User: The target is a translation elongation factor EFTu-like domain-containing protein from Bacteroidota.

Target sequence: MGKAFGTDSQSTAVTAKYTIKDTFKITGRGLVLAGHIDEGIIYIGDFIEFNALDKRRKRKITGIEGIRKANPNKTNTGLLIKCEDENEIDELRTWRPDNEVGLIFKE

Starting minibinder: NDERLFERVARRFEAGASVHFPLDLGEGYSMDVHAFTPEEALDILLLAERWMRREGVPPSAQFRRALAVARRLAQ

A model of the two together, with the target as the first chain:
Amino acid sequence: MGKAFGTDSQSTAVTAKYTIKDTFKITGRGLVLAGHIDEGIIYIGDFIEFNALDKRRKRKITGIEGIRKANPNKTNTGLLIKCEDENEIDELRTWRPDNEVGLIFKE
Amino acid sequence: NDERLFERVARRFEAGASVHFPLDLGEGYSMDVHAFTPEEALDILLLAERWMRREGVPPSAQFRRALAVARRLAQ
């Protein structure tokens, strides 16, 4: 029964969930999604799928920034993503995420 | 101390090297700053500032100093 043909889309599984609370631009690096990891582990090279400004987007995570609090133990995470172009960076800087949940995939 | 840290940061940027240092943001929050240019460092610190404002956390003395230094170096 496991003789299916077709694309890899059927093998893709959500490996983490990330709540997006804000966006930022870092000169020389691009756009950062700011928020926190809800579950799972995120690695550089993973992809995040999310809705922003009435468009479903899937973007590669190219960097991870961390802000931590030692007491209580807490970590806030920023995800640097590869936008399609400068227009998308400018567009997403105006977006108010309102706790949009991004789904993380390895591909 | 902060004076030595930020003098070192400035020298590394002048030499075209990256900087990487821990930064106290206030009220138990911290981050590692890694940047190749003063402008990148400033944007990273402005990101942190917006985040801390959302948390209702006033900036630490070290964080205020880092912002001032980054603004000066990035002009």

Model: All structures and binding effects discussed here are computed predictions rather than measurements.

User: What does Met31→Gln + Phe36→Arg do to the starting binder?

Model: Predicted affinity increases, and the pair becomes the running best. On the binder's second strand, Gln31 keeps methionine's contact with target Ile67. In a loop where Phe36 had no steady partner, Arg36 hydrogen-bonds to the backbone of target Gly28, despite the target's like-charged Arg29 nearby. That bond may help, but neither mutation is tested alone.

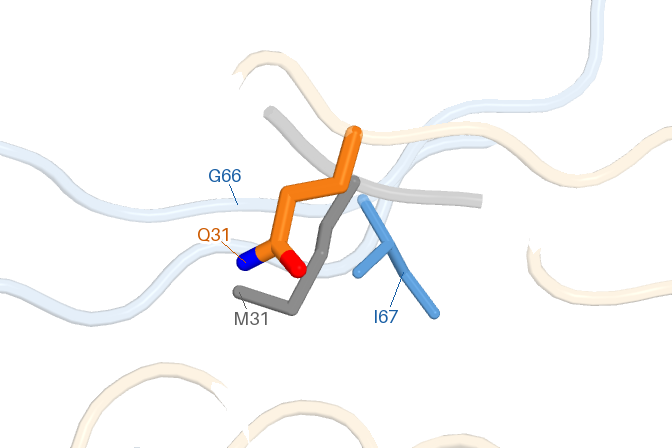
Met31→Gln beside target Gly66 and Ile67, with the old side chain gray, the new one orange and target residues blue. In every panel, a dashed line is a polar contact in that particular model; some don't hold up in repeat predictions, and the text doesn't count them.

User: And Ser30→Thr + Gln31→Tyr + Ala48→Val?

Model: This step is predicted to destabilize the complex greatly and is dropped. Thr30 preserves the backbone pairing with target Arg68, while Tyr31 reaches beyond target Ile67 to touch Gly66 and hydrogen-bond with Glu65. However, Val48 loses alanine's faint contact with Ile67, and binder Glu27 and Glu55 lose their links to target Lys69 and Lys74. Those losses may outweigh the local gains.

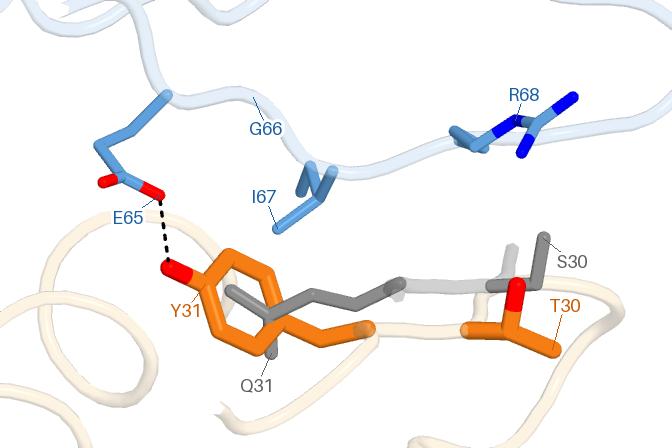
Gln31→Tyr + Ser30→Thr with target Glu65, Gly66, Ile67 and Arg68.

User: What about Leu47→Phe + Met52→Lys, in the second helix?

Model: Predicted affinity decreases, so the running best stands. Phe47 extends leucine's contact with target Phe24 to Asp22 and Ala34, while Lys52 gives up a light touch on target Ile67. The binder shifts, and its Ser30 loses the backbone pairing with target Arg68, a plausible cost.

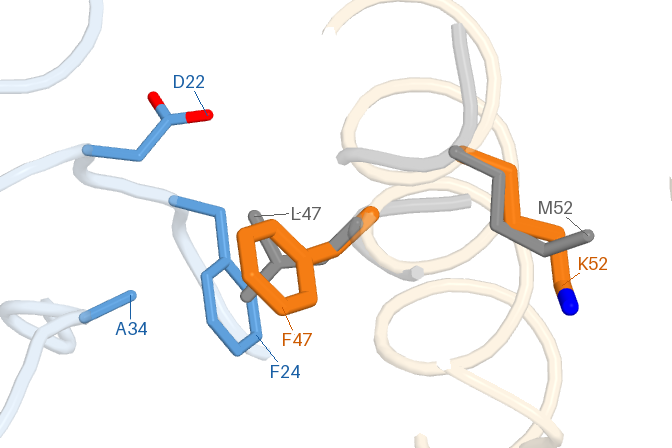
Leu47→Phe + Met52→Lys near target Asp22, Phe24 and Ala34, with the old binder overlaid on the new pose.

User: Does Glu3→Asp matter?

Model: Predicted affinity is essentially unchanged, and Glu3 stays. Neither acid makes steady target contact from this spot in the first helix.

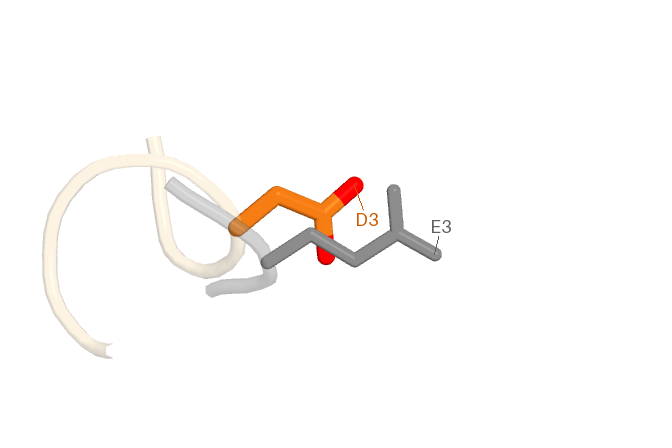
Glu3→Asp, with no target residue close enough to draw.

User: What happens with Leu46→Gly?

Model: Predicted affinity decreases sharply, and leucine is retained. Leu46 only grazes target Phe24, yet the glycine variant cannot be placed reliably on the target. Glycine's flexibility may weaken the second helix, which carries much of the interface.

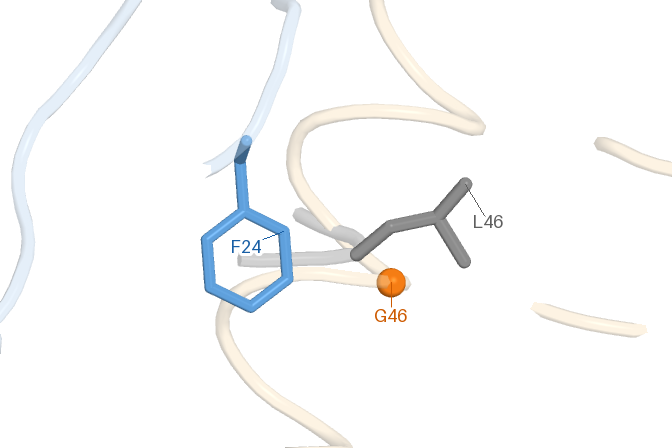
Leu46→Gly beside target Phe24.

User: And Leu47→Val + Ala48→Val?

Model: The pair is predicted to destabilize the complex severely and is discarded. Leu47 rested against target Phe24 and Ala48 brushed target Ile67; now the binding arrangement is uncertain. Adjacent valines, which branch close to the backbone, may suit this helix poorly.

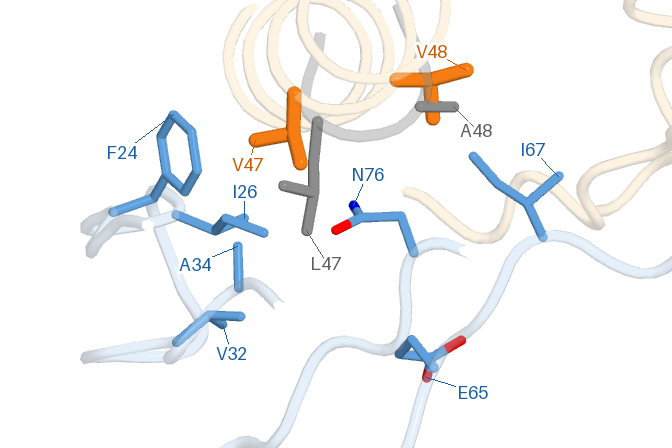
Leu47→Val + Ala48→Val amid target residues including Phe24, Val32 and Ile67.

User: How does Ile44→Val fare?

Model: It is predicted to stabilize the complex and joins the running best. The smaller side chain keeps its hydrophobic contact with target Ile26. Binder Arg36 no longer sits near target Arg29, and binder Trp51 trades target Gly66 and Gly78 for Gly35. Reduced charge repulsion could contribute.

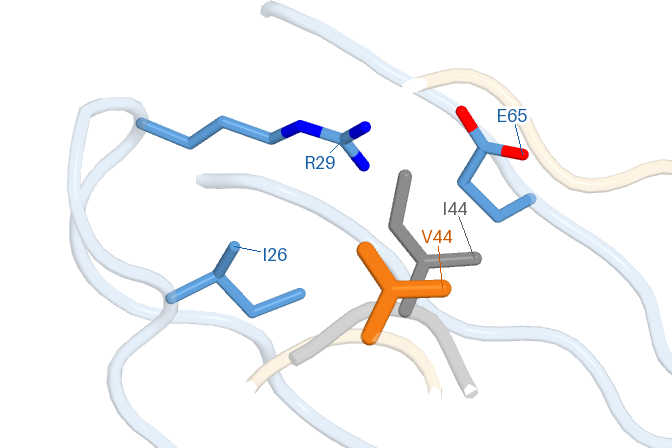
Ile44→Val with target Ile26, Arg29 and Glu65.

User: What about Glu40→Ser + Arg54→Tyr + Glu55→Asp?

Model: A large decrease in predicted affinity rules these out. The original residues formed salt bridges with target Arg29, Asp22 and Lys74, respectively. The binder now docks differently, with Ser40 skimming target Lys21 and both Tyr54 and Asp55 meeting Arg29. The original charge pairs probably help set its orientation.

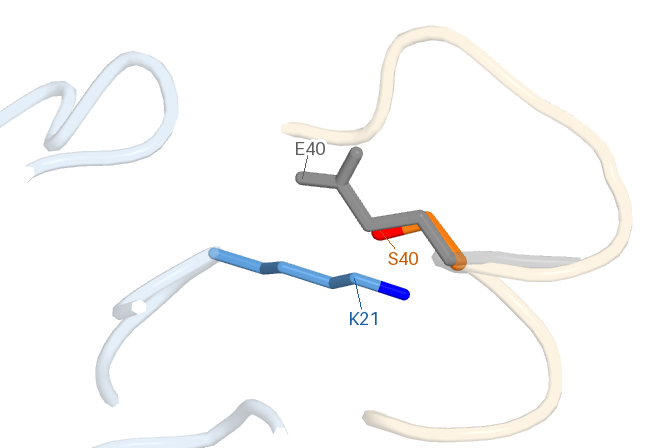
Glu40→Ser near target Lys21, with the old binder overlaid on the new pose.

User: And Glu55→Asp alone?

Model: Predicted affinity decreases, so Glu55 stays. The shorter acid exchanges the salt bridge to target Lys74 for one to Lys69, plus a hydrogen bond to Asn76. These contacts do not readily explain the decline.

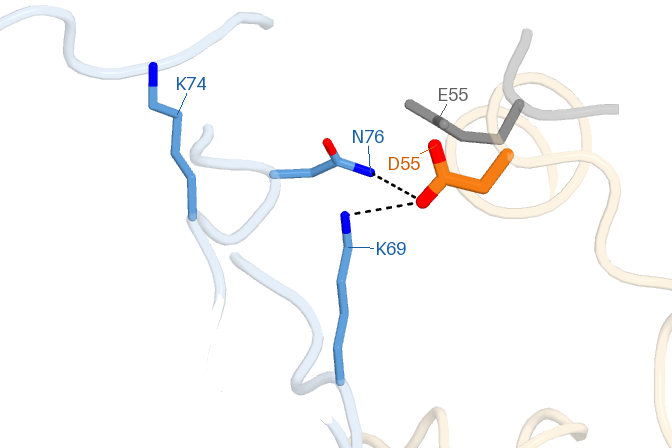
Glu55→Asp with target Lys69, Lys74 and Asn76.

User: What does Arg50→Asp do?

Model: Predicted stability holds about level, and the mutation is not kept. Contact with target Phe24 persists, but a salt bridge to target Asp22 becomes a meeting of like charges. Either that bridge contributes little or small rearrangements elsewhere compensate.

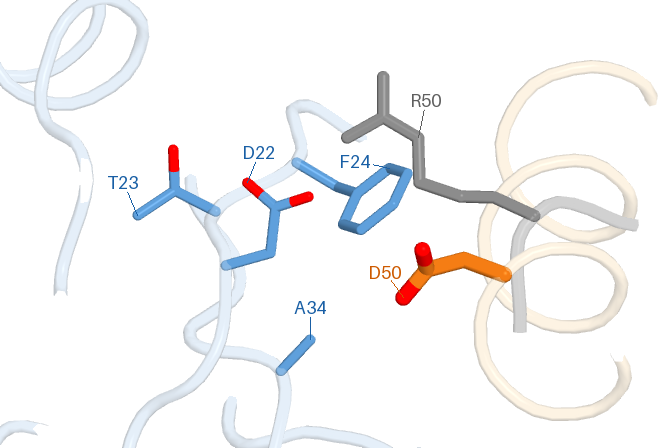
Arg50→Asp with target Asp22, Thr23, Phe24 and Ala34.

User: How about Ser18→Ala + His34→Arg?

Model: There is no clear change in predicted affinity, and neither is adopted. Binder loop position 18 has no steady target contact either way. Position 34 bonds to target Arg29 through its backbone, which arginine supplies just as histidine does.

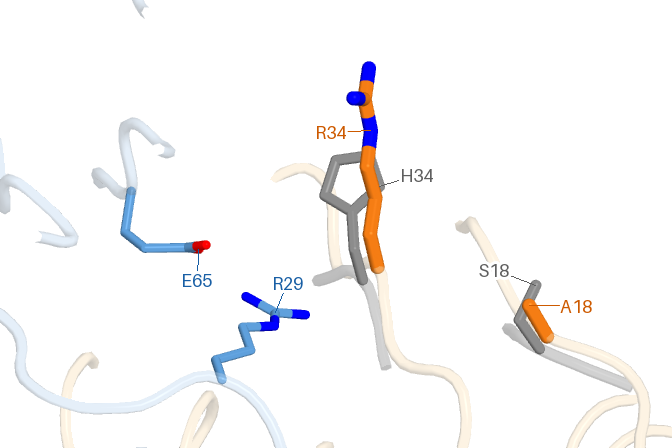
His34→Arg + Ser18→Ala, with target Arg29 and Glu65.

User: And His20→Ser + Arg50→Met + Glu55→Asp?

Model: Together they are predicted to stabilize the complex, and all carry forward. Position 20 remains without a steady target partner. Met50 keeps contact with target Phe24 but drops the Asp22 bridge, while Asp55 bridges to target Lys69 and now simply leans on Lys74. Binder Tyr29 also reaches target Ala70, and binder Ser30 adds a hydrogen bond to target Arg68. Since Asp55 alone was unfavorable, the gain presumably depends on its companions.

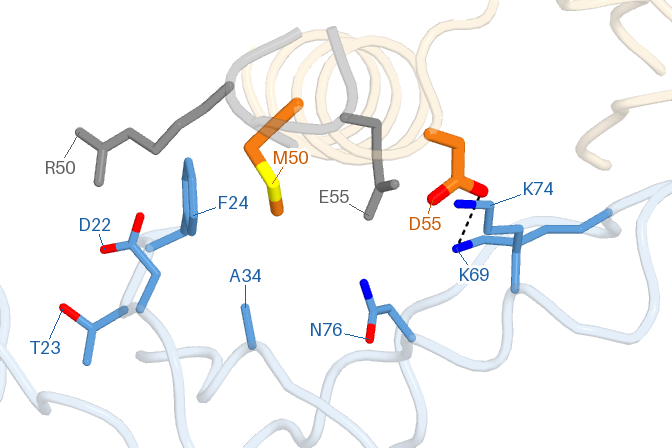
Arg50→Met + Glu55→Asp with target residues including Asp22, Phe24, Lys69 and Lys74.

User: What about Leu5→Met?

Model: Predicted affinity increases, making this the running best. Neither side chain steadily contacts the target from the first helix. Elsewhere, binder Leu47 gains contact with target Val32, and binder Trp51 hydrogen-bonds to the backbone of target Glu65. The effect appears indirect, perhaps through the binder's internal packing.

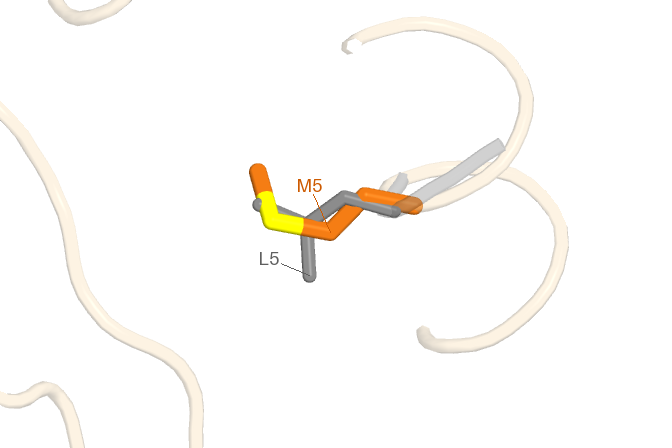
Leu5→Met, with no target residue near enough to show.

User: How does Arg36→Gln + Glu40→Lys turn out?

Model: It is predicted to destabilize the complex strongly and is set aside. The hydrogen bond to target Gly28 and the salt bridge to target Arg29 both vanish. The binder shifts, pulling its Tyr29 and Gln31 off target Ile67. Repulsion between Lys40 and Arg29 is plausible, though this step cannot separate the mutations.

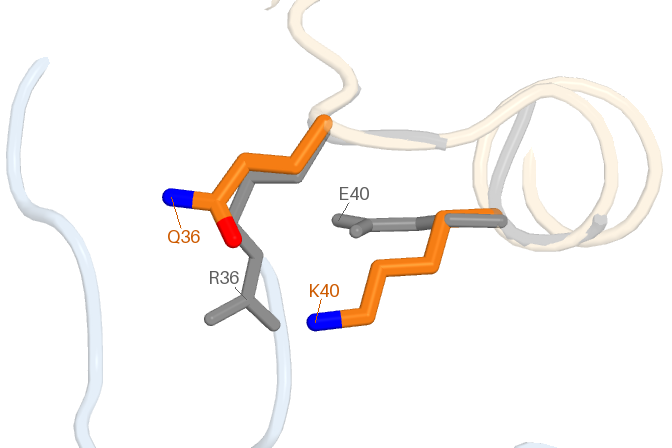
Glu40→Lys + Arg36→Gln, with the old binder overlaid on the new pose and no target residue in drawing range.

User: And Met50→Lys?

Model: Predicted affinity decreases, and methionine remains. In the running best, Met50 merely brushes target Ala34, whereas Lys50 touches target Phe24 and bridges to Asp22. But binder Leu47 loses target Val32, and binder Trp51 loses target Ala34 and its bond to Glu65. Again, a salt bridge from position 50 seems worth little.

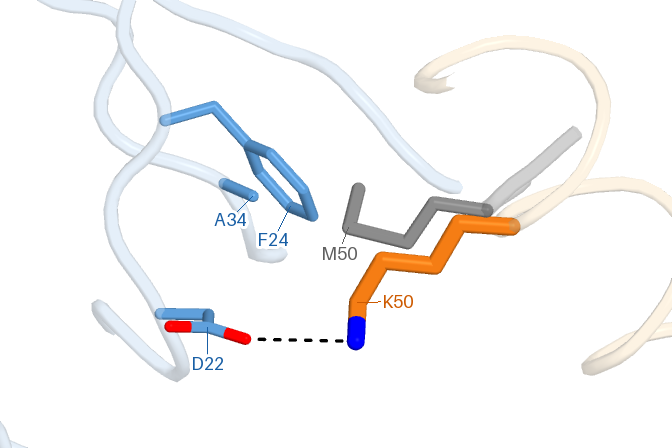
Met50→Lys with target Asp22, Phe24 and Ala34.

User: What comes of Glu39→Tyr + Glu40→Asp + Leu47→Ile?

Model: Predicted affinity decreases steeply, so none is kept. Glu39 lay against target Thr27, Glu40 bridged to target Arg29, and Leu47 met target Phe24 and Val32. The variant has no dependable placement, so its contacts cannot be read. A shorter acid and altered branching at 47 are possible causes.

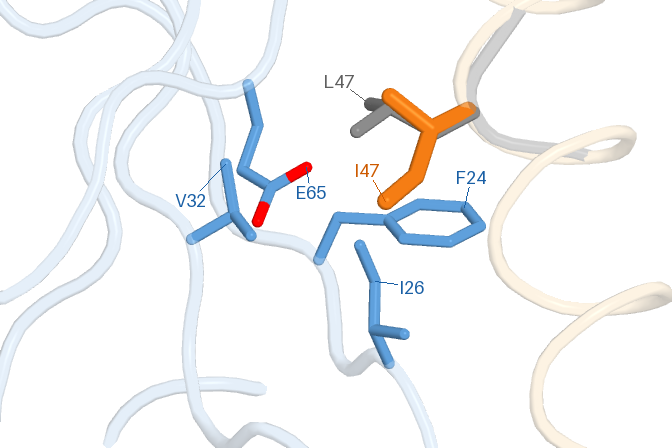
Leu47→Ile overlaid on the earlier design's pose, with target Phe24, Ile26, Val32 and Glu65.

User: What about Gln31→Leu + Glu39→Lys + Leu46→Asn?

Model: These are predicted to destabilize the complex substantially, leaving the running best unchanged. Positions 31 and 39 still touch target Ile67 and Thr27, but polar Asn46 scarcely reaches target Phe24, against which Leu46 now rests. The contact with target Val32 and the bond to Glu65 also go. As with glycine, weaker packing or helix stability at 46 may contribute.

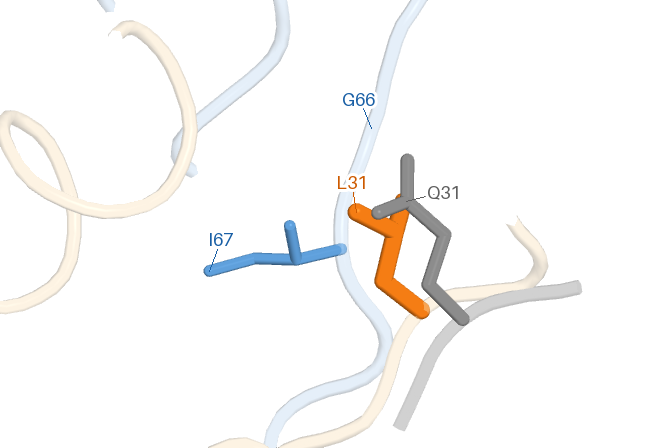
Gln31→Leu beside target Gly66 and Ile67.

User: And Leu25→Val + Tyr29→Ile + Asp43→Ser?

Model: Predicted affinity decreases greatly, and the set is dropped. Ser43 preserves aspartate's contact with target Ile26 and hydrogen bonds to Thr27. On the strands, Val25 moves from target Ile67 to Arg68, and Ile29 only grazes target Arg68 and Lys69, where tyrosine covered Ile67, Lys69 and Ala70. Binder Ser30 also loses its backbone pairing, making the strand mutations the likelier cause.

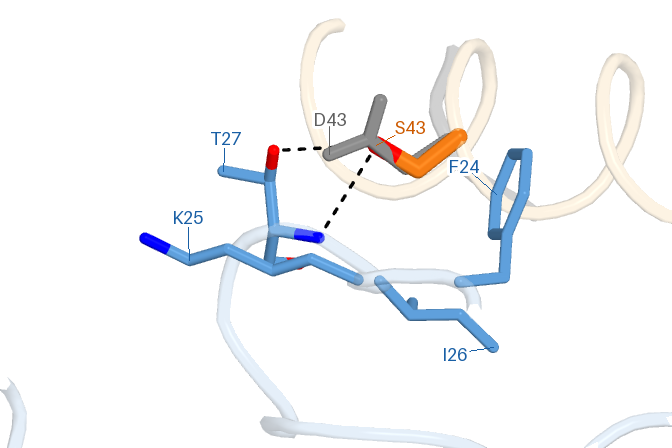
Asp43→Ser with target Phe24, Lys25, Ile26 and Thr27.

User: Which design is best overall?

Model: The one carrying Leu5→Met + His20→Ser + Met31→Gln + Phe36→Arg + Ile44→Val + Arg50→Met + Glu55→Asp. Its predicted affinity is far above the starting design's, and its interface is modelled with confidence.

Final sequence: NDERMFERVARRFEAGASVSFPLDLGEGYSQDVHARTPEEALDVLLLAEMWMRRDGVPPSAQFRRALAVARRLAQ

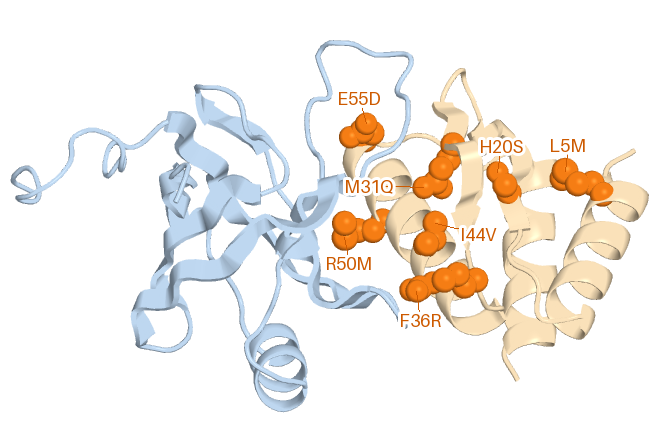
The whole final complex, with the target pale blue, the binder pale orange and side chains that differ from the start as orange spheres.

User: What does this target want from a binder?

Model: The predictions favor covering its hydrophobic patches. Binder Leu25, Tyr29, Gln31, Trp51 and Met52 gather around target Ile67, while aliphatic Val44, Leu46 and Leu47 cover the target's Phe24, Ile26 and Val32.

Around these, they favor backbone bonds from binder positions 30 and 34 to target Arg68 and Arg29, and hydrogen bonds from binder Arg36 and Asp43 to target Gly28 and Thr27. Charges are matched too, with binder acids at 40 and 55 facing target Arg29 and Lys69 or Lys74, and binder Arg54 facing target Asp22. Position 50 appears to need no charge.

They disfavor glycine at 46 and lysine in place of Met50, along with combinations that replace Leu47 or Glu40, put valine at 48, or shrink Leu25 and Tyr29. An added contact tends not to improve predicted binding when it costs strand pairing or neighboring packing.